Designing a minibinder against a DUF448 domain-containing protein

The target is a DUF448 domain-containing protein from a Clostridiales bacterium, possibly a single domain of it. Its binding site spans strands, loops and helices and is rich in positively charged arginine and lysine, interspersed with methionine and proline.

Target sequence: MAKKIPMRMCVSCRERFAKKDLIRIVASADGTVQVDPTGRMPGRGAYVCHNPECMKKAVEHQQFDRGLHRKVDPDTIRPQLDQVKEDAPEK

The starting binder has 93 residues and meets the site mainly through two helices.

Starting sequence: MSKKEKIKEMLYYLLKDEIQDLKDFVDEAKKVMKDPKELEEMASSFKSEFKSLLKEAIKKGVLSKSILKIFKYYFNKKMNELKNLIKIYKKKQ

This is the structural model for those sequences.
Amino acid sequence: MAKKIPMRMCVSCRERFAKKDLIRIVASADGTVQVDPTGRMPGRGAYVCHNPECMKKAVEHQQFDRGLHRKVDPDTIRPQLDQVKEDAPEK
Amino acid sequence: MSKKEKIKEMLYYLLKDEIQDLKDFVDEAKKVMKDPKELEEMASSFKSEFKSLLKEAIKKGVLSKSILKIFKYYFNKKMNELKNLIKIYKKKQ
Repeated sequence: MAKKIPMRMCVSCRERFAKKDLIRIVASADGTVQVDPTGRMPGRGAYVCHNPECMKKAVEHQQFDRGLHRKVDPDTIRPQLDQVKEDAPEK
Repeated sequence: MSKKEKIKEMLYYLLKDEIQDLKDFVDEAKKVMKDPKELEEMASSFKSEFKSLLKEAIKKGVLSKSILKIFKYYFNKKMNELKNLIKIYKKKQ
């Protein structure tokens, strides 16, 4: 009925999540690829969930490339994803 | 860049990216995700978010009517493709 939360799929596990629960990777118009903590950075987005296995697979199997429609250097994105893991609230 | 130009760039790319997300989702629906109920949920999500972005862009007045009309055209075209797929998959159940 009126559940209204924007949903996207993780590039790795292909499960649906609320966008706010996903990590957005953005390819900006200038060619920069980076984690987008705001969800509003200009550019093309792709999403991965916070499951460490999904993040690992997305980097190792270059799963961001398809979603971003460009080649993604794993060495550019891996350290930023590692920082997201360190900055995440602990349970 | 000025504050207004930054907001224009942000909203321009958010609208463009939403259309691309819908396009990629339609491609996924053709290949793998064929459950009509899940497709309907995602269609509703795309439509709601696109409408919200349009309302923000209109309120801020940073994008021309011509650009907004073009975004609406492409979004609706892809949404109609998704709706047609949903109809097809419902008949196969």

Every structure and every effect on binding described here comes from computation, not from experiment. All replacements are in the binder, and each mutant is made from the running best, initially the starting design.

1. Binder Asp21, in helix 1, forms salt bridges with target Arg8 and Arg44. Is changing aspartate 21 to valine harmful or helpful to the complex? Prediction: Harmful. Valine still rests against target Arg8, but both bridges disappear, as do one each from binder Asp17 and Glu49. The negative charge probably supports a wider network of pairings.

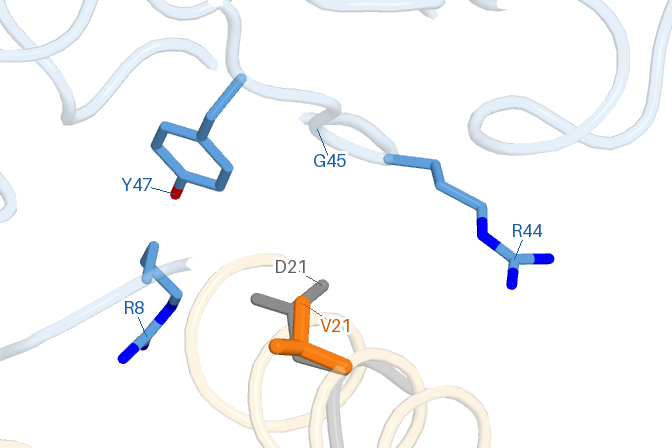
Aspartate 21 to valine, with the old side chain gray, the new one orange, and target Arg8, Arg44, Gly45 and Tyr47 blue. Throughout, dashed lines are the polar contacts of just the one model drawn; the discussion ignores those that don't recur across predictions.

2. Binder Lys31, in helix 1, lies near the similarly charged target Arg66. Is lysine 31 to arginine an upgrade over the running best? Prediction: Yes, it's an upgrade, and Arg31 is carried forward. The like charges remain close and binder Met33 loses touch with target Met9, so the contacts do not explain the gain.

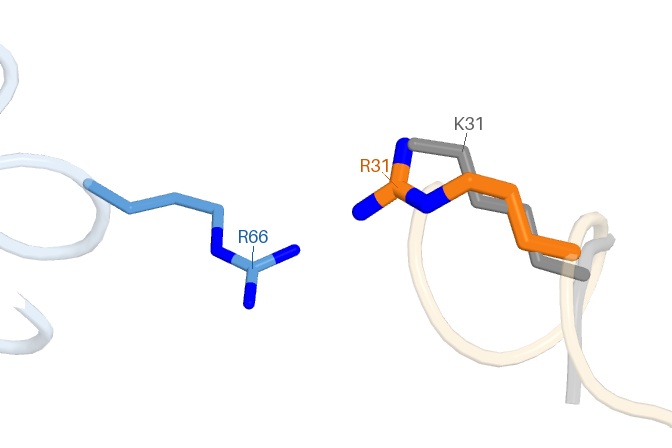
Lysine 31 to arginine, beside target Arg66.

3. Binder Met10, in helix 1, lies against target Arg40. Should I worry that methionine 10 to asparagine might wreck binding? Prediction: Yes, binding worsens sharply. The mutant cannot be placed reliably on the target. Short, polar asparagine may be unable to cover the arginine's hydrocarbon stem as methionine can.

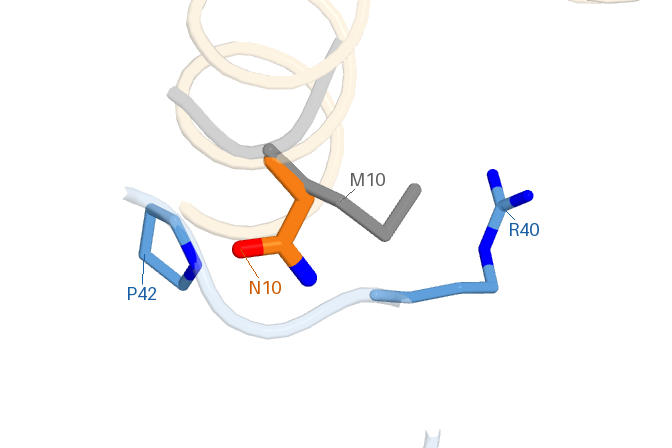
Methionine 10 to asparagine, with target Arg40 and Pro42.

4. In helix 1, binder Met10 touches target Arg40, and binder Glu28 pairs with target Arg14. Does combining methionine 10 to serine with glutamate 28 to methionine make a stronger or weaker binder? Prediction: Much weaker. Serine hydrogen-bonds to the target's Arg40 backbone, and the new methionine meets target Met9. These contacts apparently cannot repay the lost packing and salt bridge, though each replacement's share is unknown.

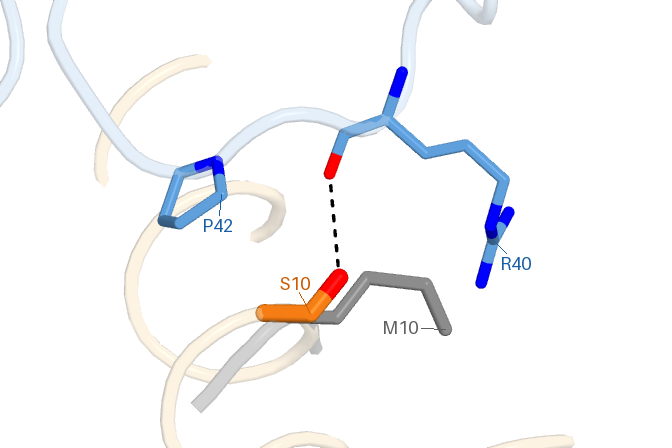
Methionine 10 to serine, with target Arg40 and Pro42.

5. Binder Leu14 touches target Arg40, binder Asp17 bridges to target Arg24 and Arg44, and binder Glu18 pairs with target Arg8. Should I expect a boost from leucine 14 to isoleucine, aspartate 17 to leucine and glutamate 18 to aspartate? Prediction: No, expect a steep decline. The binder shifts, with its Leu17 against target Arg24 and Arg40 and its Asp18 still paired. Binder Ile14 only grazes target Arg40 and binder Met10 leaves it, suggesting a loosened hold on that loop.

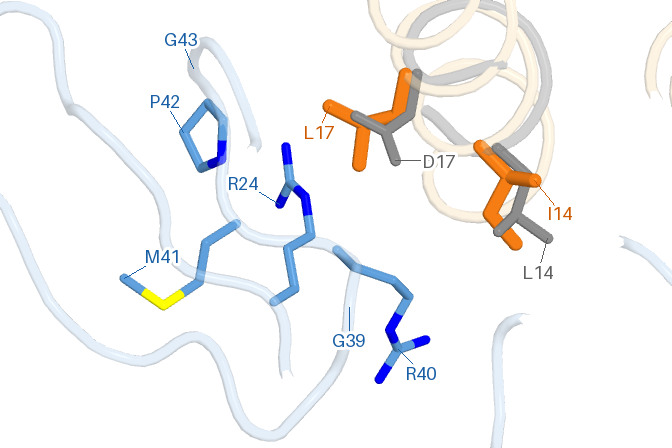
Aspartate 17 to leucine and leucine 14 to isoleucine near target Arg24 and Arg40, with the old binder laid onto the new pose.

6. Binder Asp21 pairs with target Arg8 and Arg44, and binder Glu38, in helix 2, with target Arg16. True or false: aspartate 21 to glycine plus glutamate 38 to tyrosine binds less tightly than the running best. Prediction: True, far less tightly. No dependable bound arrangement emerges. Removing two acids that face arginines is a likely cause, and glycine may also destabilize helix 1.

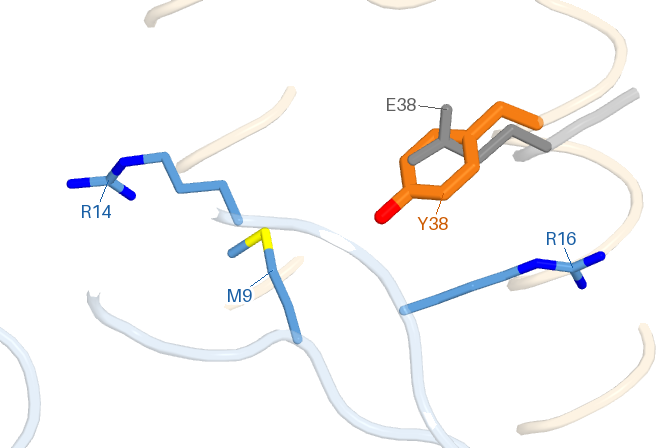
Glutamate 38 to tyrosine, with target Met9, Arg14 and Arg16.

7. Binder Asp24 contacts target Arg44 and His69, while binder Glu49, in helix 2, contacts target Pro6, Arg8 and Lys19. Is aspartate 24 to glutamate with glutamate 49 to aspartate harmful or helpful? Prediction: Very harmful. The salt bridges survive, but binder Asp49 does not nestle against target Lys19, and binder Ser45 loses its packing with target Met7. Since charge is unchanged, side-chain length probably matters at one or both positions.

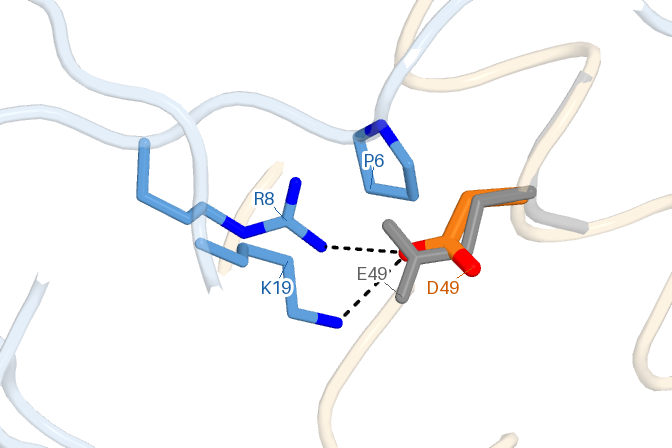
Glutamate 49 to aspartate, with target Pro6, Arg8 and Lys19.

8. Binder Tyr13 rests on target Pro42 and Gly43, while binder Lys34 and Ser44 brush target Met9 and Lys4, respectively. Are tyrosine 13 to phenylalanine, lysine 34 to arginine and serine 44 to threonine together an upgrade? Prediction: No, a downgrade. Phenylalanine keeps the ring's contacts, and threonine makes no lasting ones. Arg34, in the binder's loop, settles against target Met9 but approaches target Arg14, so repulsion may contribute.

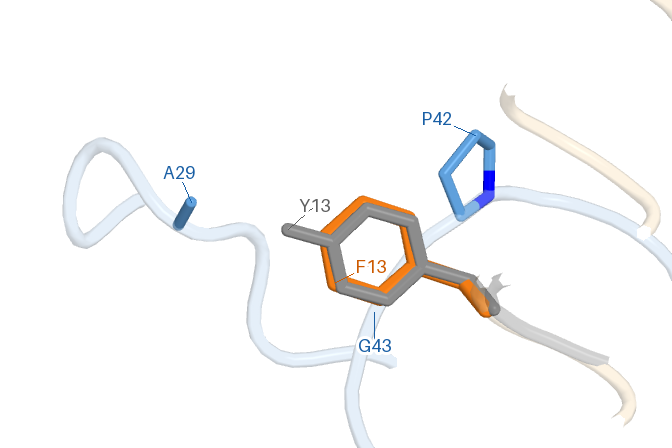
Tyrosine 13 to phenylalanine, with target Ala29, Pro42 and Gly43.

9. Binder Asp17 pairs with target Arg24 and Arg44, binder Ser44 grazes target Lys4, and binder Leu15 has no regular target partner. Should I worry about leucine 15 to phenylalanine, aspartate 17 to asparagine and serine 44 to glutamate? Prediction: No, binding should improve, and all three join the running best. The binder shifts, giving up some contacts, including a salt bridge to target Arg40. Its Asn17 hydrogen-bonds to the backbone of target Met41 and Gly43, its Asp21 gains a hydrogen bond to target Tyr47, and its Glu44 leans on target Lys4. Phenylalanine stays off the interface. Unlike aspartate, asparagine can donate side-chain hydrogen bonds, which may suit this loop, but its effect is not isolated.

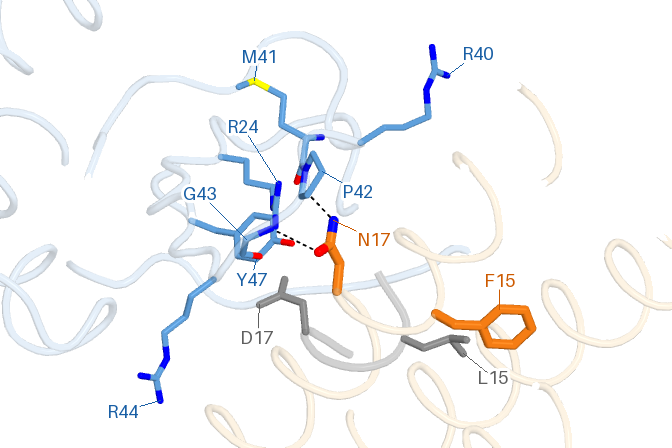
Aspartate 17 to asparagine and leucine 15 to phenylalanine, with target Arg24, Met41, Gly43, Arg44 and Tyr47.

10. Binder Glu44, in helix 2, now touches target Lys4. Does glutamate 44 to isoleucine make a stronger or weaker binder? Prediction: Neither, it is about on par, so glutamate stays. Isoleucine touches target Ala2 instead, suggesting that this position does not need a negative charge.

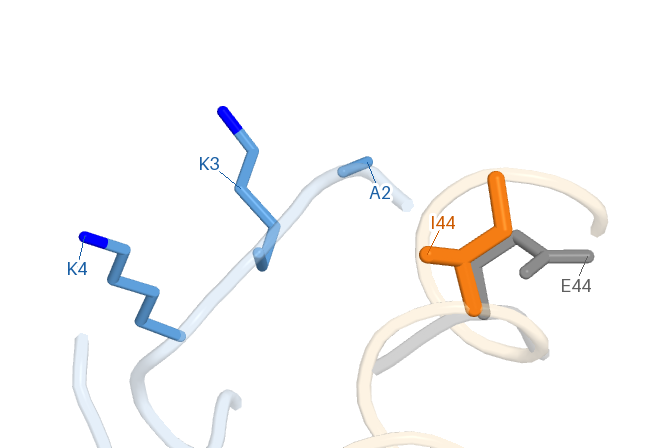
Glutamate 44 to isoleucine, with target Ala2, Lys3 and Lys4.

11. Binder Asn17 bonds to the backbone of target Met41 and Gly43, while binder Val32 makes no consistent target contact. Should I expect asparagine 17 to aspartate with valine 32 to isoleucine to boost binding? Prediction: No, expect a large decline. The modelled complex is too uncertain to assign contacts. Losing the amide's hydrogen bonds may matter, but earlier designs accommodate aspartate here, and isoleucine could contribute.

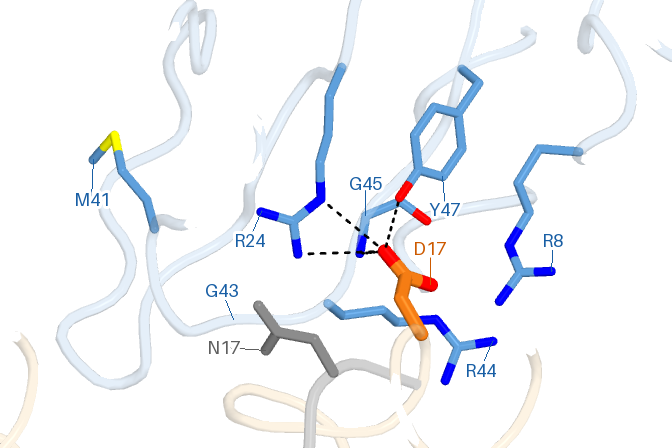
Asparagine 17 to aspartate, with target Arg24, Met41, Gly43 and Arg44.

12. Binder Gln20 lies against target Arg44, and binder Met42, in helix 2, against target Met7, Arg8 and Arg16. True or false: glutamine 20 to glutamate plus methionine 42 to isoleucine binds less tightly. Prediction: True, by a wide margin. Glutamate gains a salt bridge to target Arg44, while isoleucine touches target Met9 and Arg16 but loses the other two partners. A branched side chain may fit this strand less well than flexible methionine, though the glutamate may also be responsible.

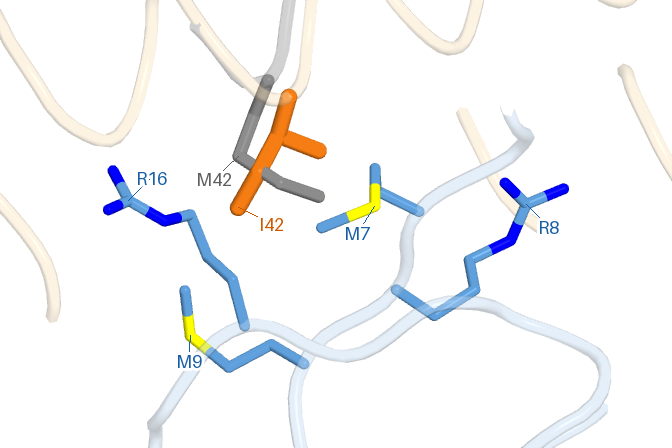
Methionine 42 to isoleucine, with target Met7, Arg8, Met9 and Arg16.

13. Binder Asn17 holds the target's loop backbone, binder Glu28 now only skims target Arg14, and binder Phe46 sits against target Arg8. Are asparagine 17 to histidine, glutamate 28 to alanine and phenylalanine 46 to leucine together harmful or helpful? Prediction: Very harmful. The binder finds no convincing position. A bulkier residue at the loop or lost aromatic packing could be the cause, but the three effects cannot be separated.

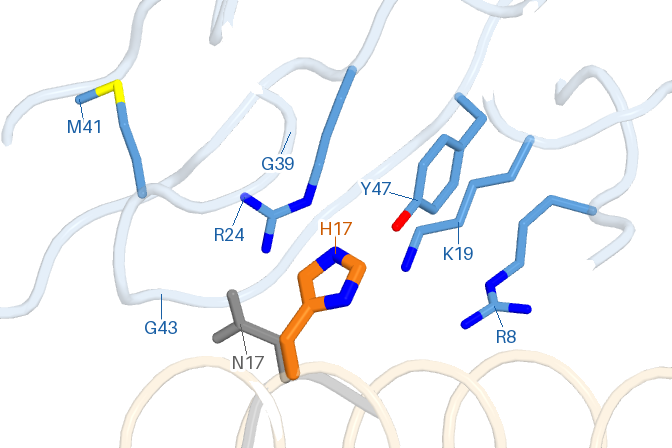
Asparagine 17 to histidine near target Arg24, Met41 and Gly43, with the mutant laid onto the earlier design's pose.

14. Binder Phe25, in helix 1, presses against target Met9. Is phenylalanine 25 to glycine an upgrade over the running best? Prediction: No, it's a downgrade. Glycine just brushes target Arg8, and the binder shifts. Its Asp21 gains bridges to target Lys19 and Arg24, but its Met10 packing and Asn17 hydrogen bonds are lost. The ring probably helps seat the helix, which glycine may also make floppier.

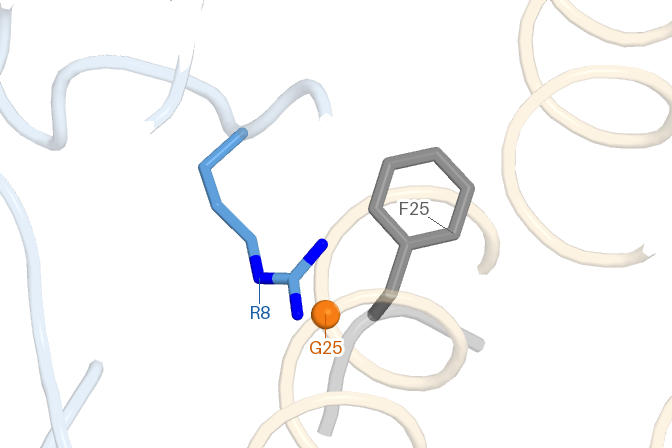
Phenylalanine 25 to glycine near target Arg8, with the old binder laid onto the new pose.

15. Binder Asp24 pairs with target Arg44, binder Phe25 touches target Met9, and binder Glu49 bridges to target Arg8 and Lys19. Should I worry about aspartate 24 to valine, phenylalanine 25 to tyrosine and glutamate 49 to lysine? Prediction: Yes, binding worsens greatly. No trustworthy complex results. Removing one acid and reversing another's charge probably works against this positive surface, while tyrosine's effect is unknown.

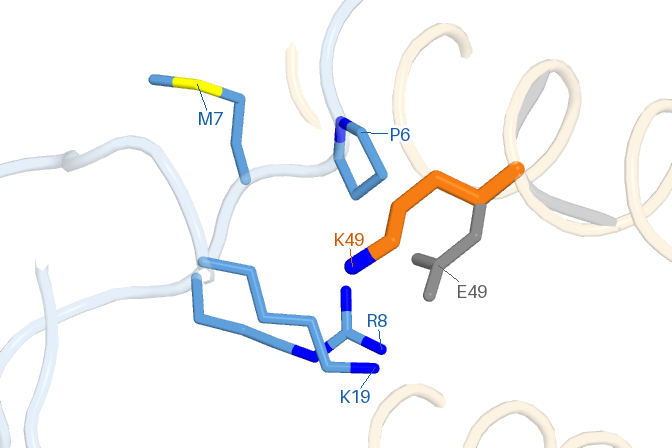
Glutamate 49 to lysine near target Pro6, Arg8 and Lys19, with the mutant laid onto the earlier design's pose.

16. Binder Gln20 touches target Arg44, and binder Glu41, in helix 2, pairs with target Arg16. Does glutamine 20 to glutamate with glutamate 41 to lysine make a stronger or weaker binder? Prediction: Much weaker. Its placement is uncertain, but lysine plausibly repels target Arg16. Both mutants carrying binder Glu20 fare poorly, however, so that replacement may share the blame.

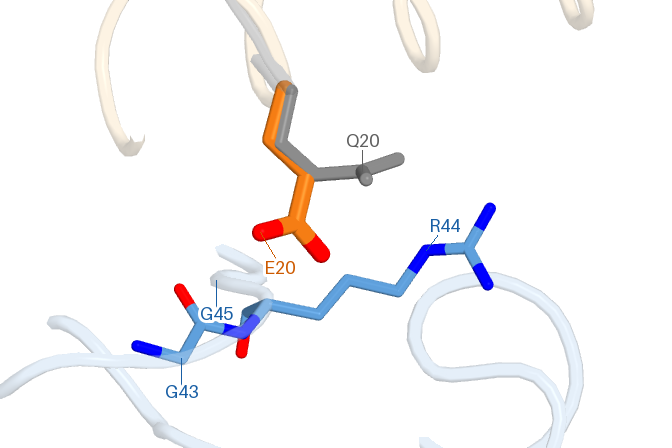
Glutamine 20 to glutamate near target Gly43, Arg44 and Gly45, with the mutant laid onto the earlier design's pose.

17. Binder Glu49 rests on target Pro6 and bridges to target Arg8 and Lys19. Should I expect glutamate 49 to asparagine to boost binding? Prediction: No, expect a steep fall. The binding geometry is left unresolved. Shorter, neutral asparagine cannot form salt bridges, so this single replacement points to a need for glutamate's charge, reach or both.

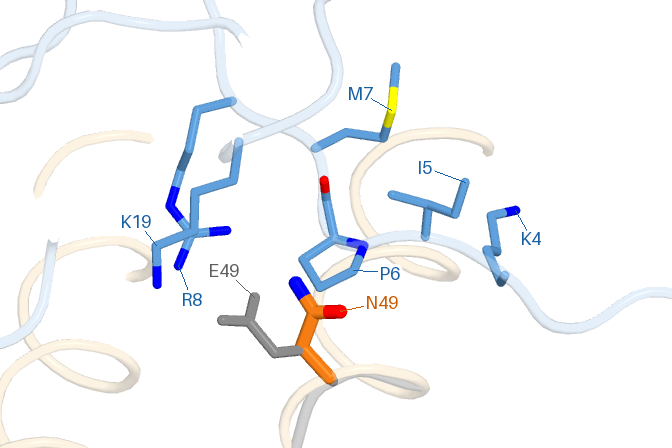
Glutamate 49 to asparagine near target Pro6, Arg8 and Lys19, with the mutant laid onto the earlier design's pose.

18. Binder Ser45, in helix 2, touches target Met7 and hydrogen-bonds to the target backbone at Ile5 and Met7, while binder Leu22 lacks a stable target contact. True or false: leucine 22 to threonine plus serine 45 to methionine binds less tightly. Prediction: False; it binds more tightly, and both are kept. Methionine lies across target Lys4, Pro6 and Met7, while threonine stays off the interface. Broader packing may outweigh the lost hydrogen bonds, although neither replacement is tested alone.

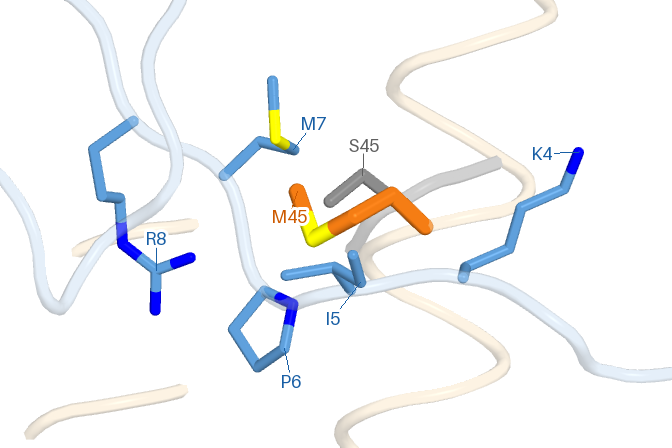
Serine 45 to methionine, with target Lys4, Ile5, Pro6 and Met7.

The overall best is mutant 18, predicted to bind far better than the starting design, with a confidently modelled interface. It carries leucine 15 to phenylalanine, aspartate 17 to asparagine, leucine 22 to threonine, lysine 31 to arginine, serine 44 to glutamate and serine 45 to methionine.

Final sequence: MSKKEKIKEMLYYLFKNEIQDTKDFVDEAKRVMKDPKELEEMAEMFKSEFKSLLKEAIKKGVLSKSILKIFKYYFNKKMNELKNLIKIYKKKQ

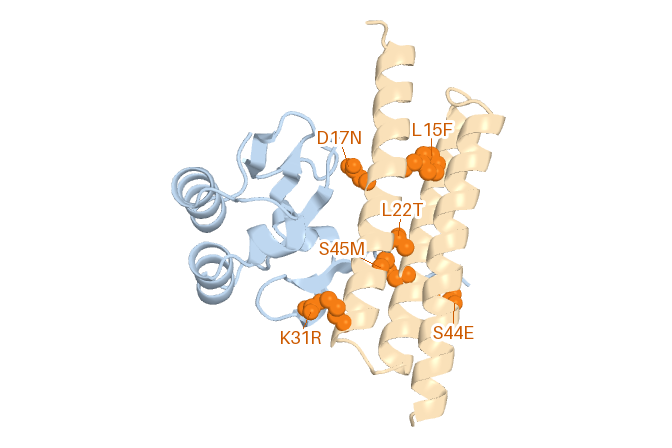
The whole final complex, with the target pale blue, the binder pale orange and side chains that differ from the start as orange spheres.

The predictions favor well-placed acids facing this target's positive residues. Single replacements make the clearest case for binder Asp21, which meets target Arg8 and Tyr47, and binder Glu49, which bridges to target Arg8 and Lys19. Binder Glu18, Asp24, Glu28 and Glu41 add salt bridges to target Arg8, Arg44, Arg14 and Arg16, respectively, though their individual worth is untested.

They also favor large nonpolar side chains, especially binder Met10 against target Arg40 and binder Phe25 against target Met9. Combined replacements give more tentative support to binder Met42, Met45 and Phe46 along the target's stretch from Lys4 to Arg8, and to a small amide at binder position 17 for the target's loop backbone. Binder position 44 accepts glutamate or isoleucine, and binder Arg31 is favored for unclear reasons.

Predicted binding is best served by avoiding neutral or positive residues in place of the key acids, and small residues in place of binder Met10 or Phe25. Even swapping aspartate and glutamate deserves caution, since a mutant can keep its salt bridges, or gain one, and still be predicted to bind far less tightly.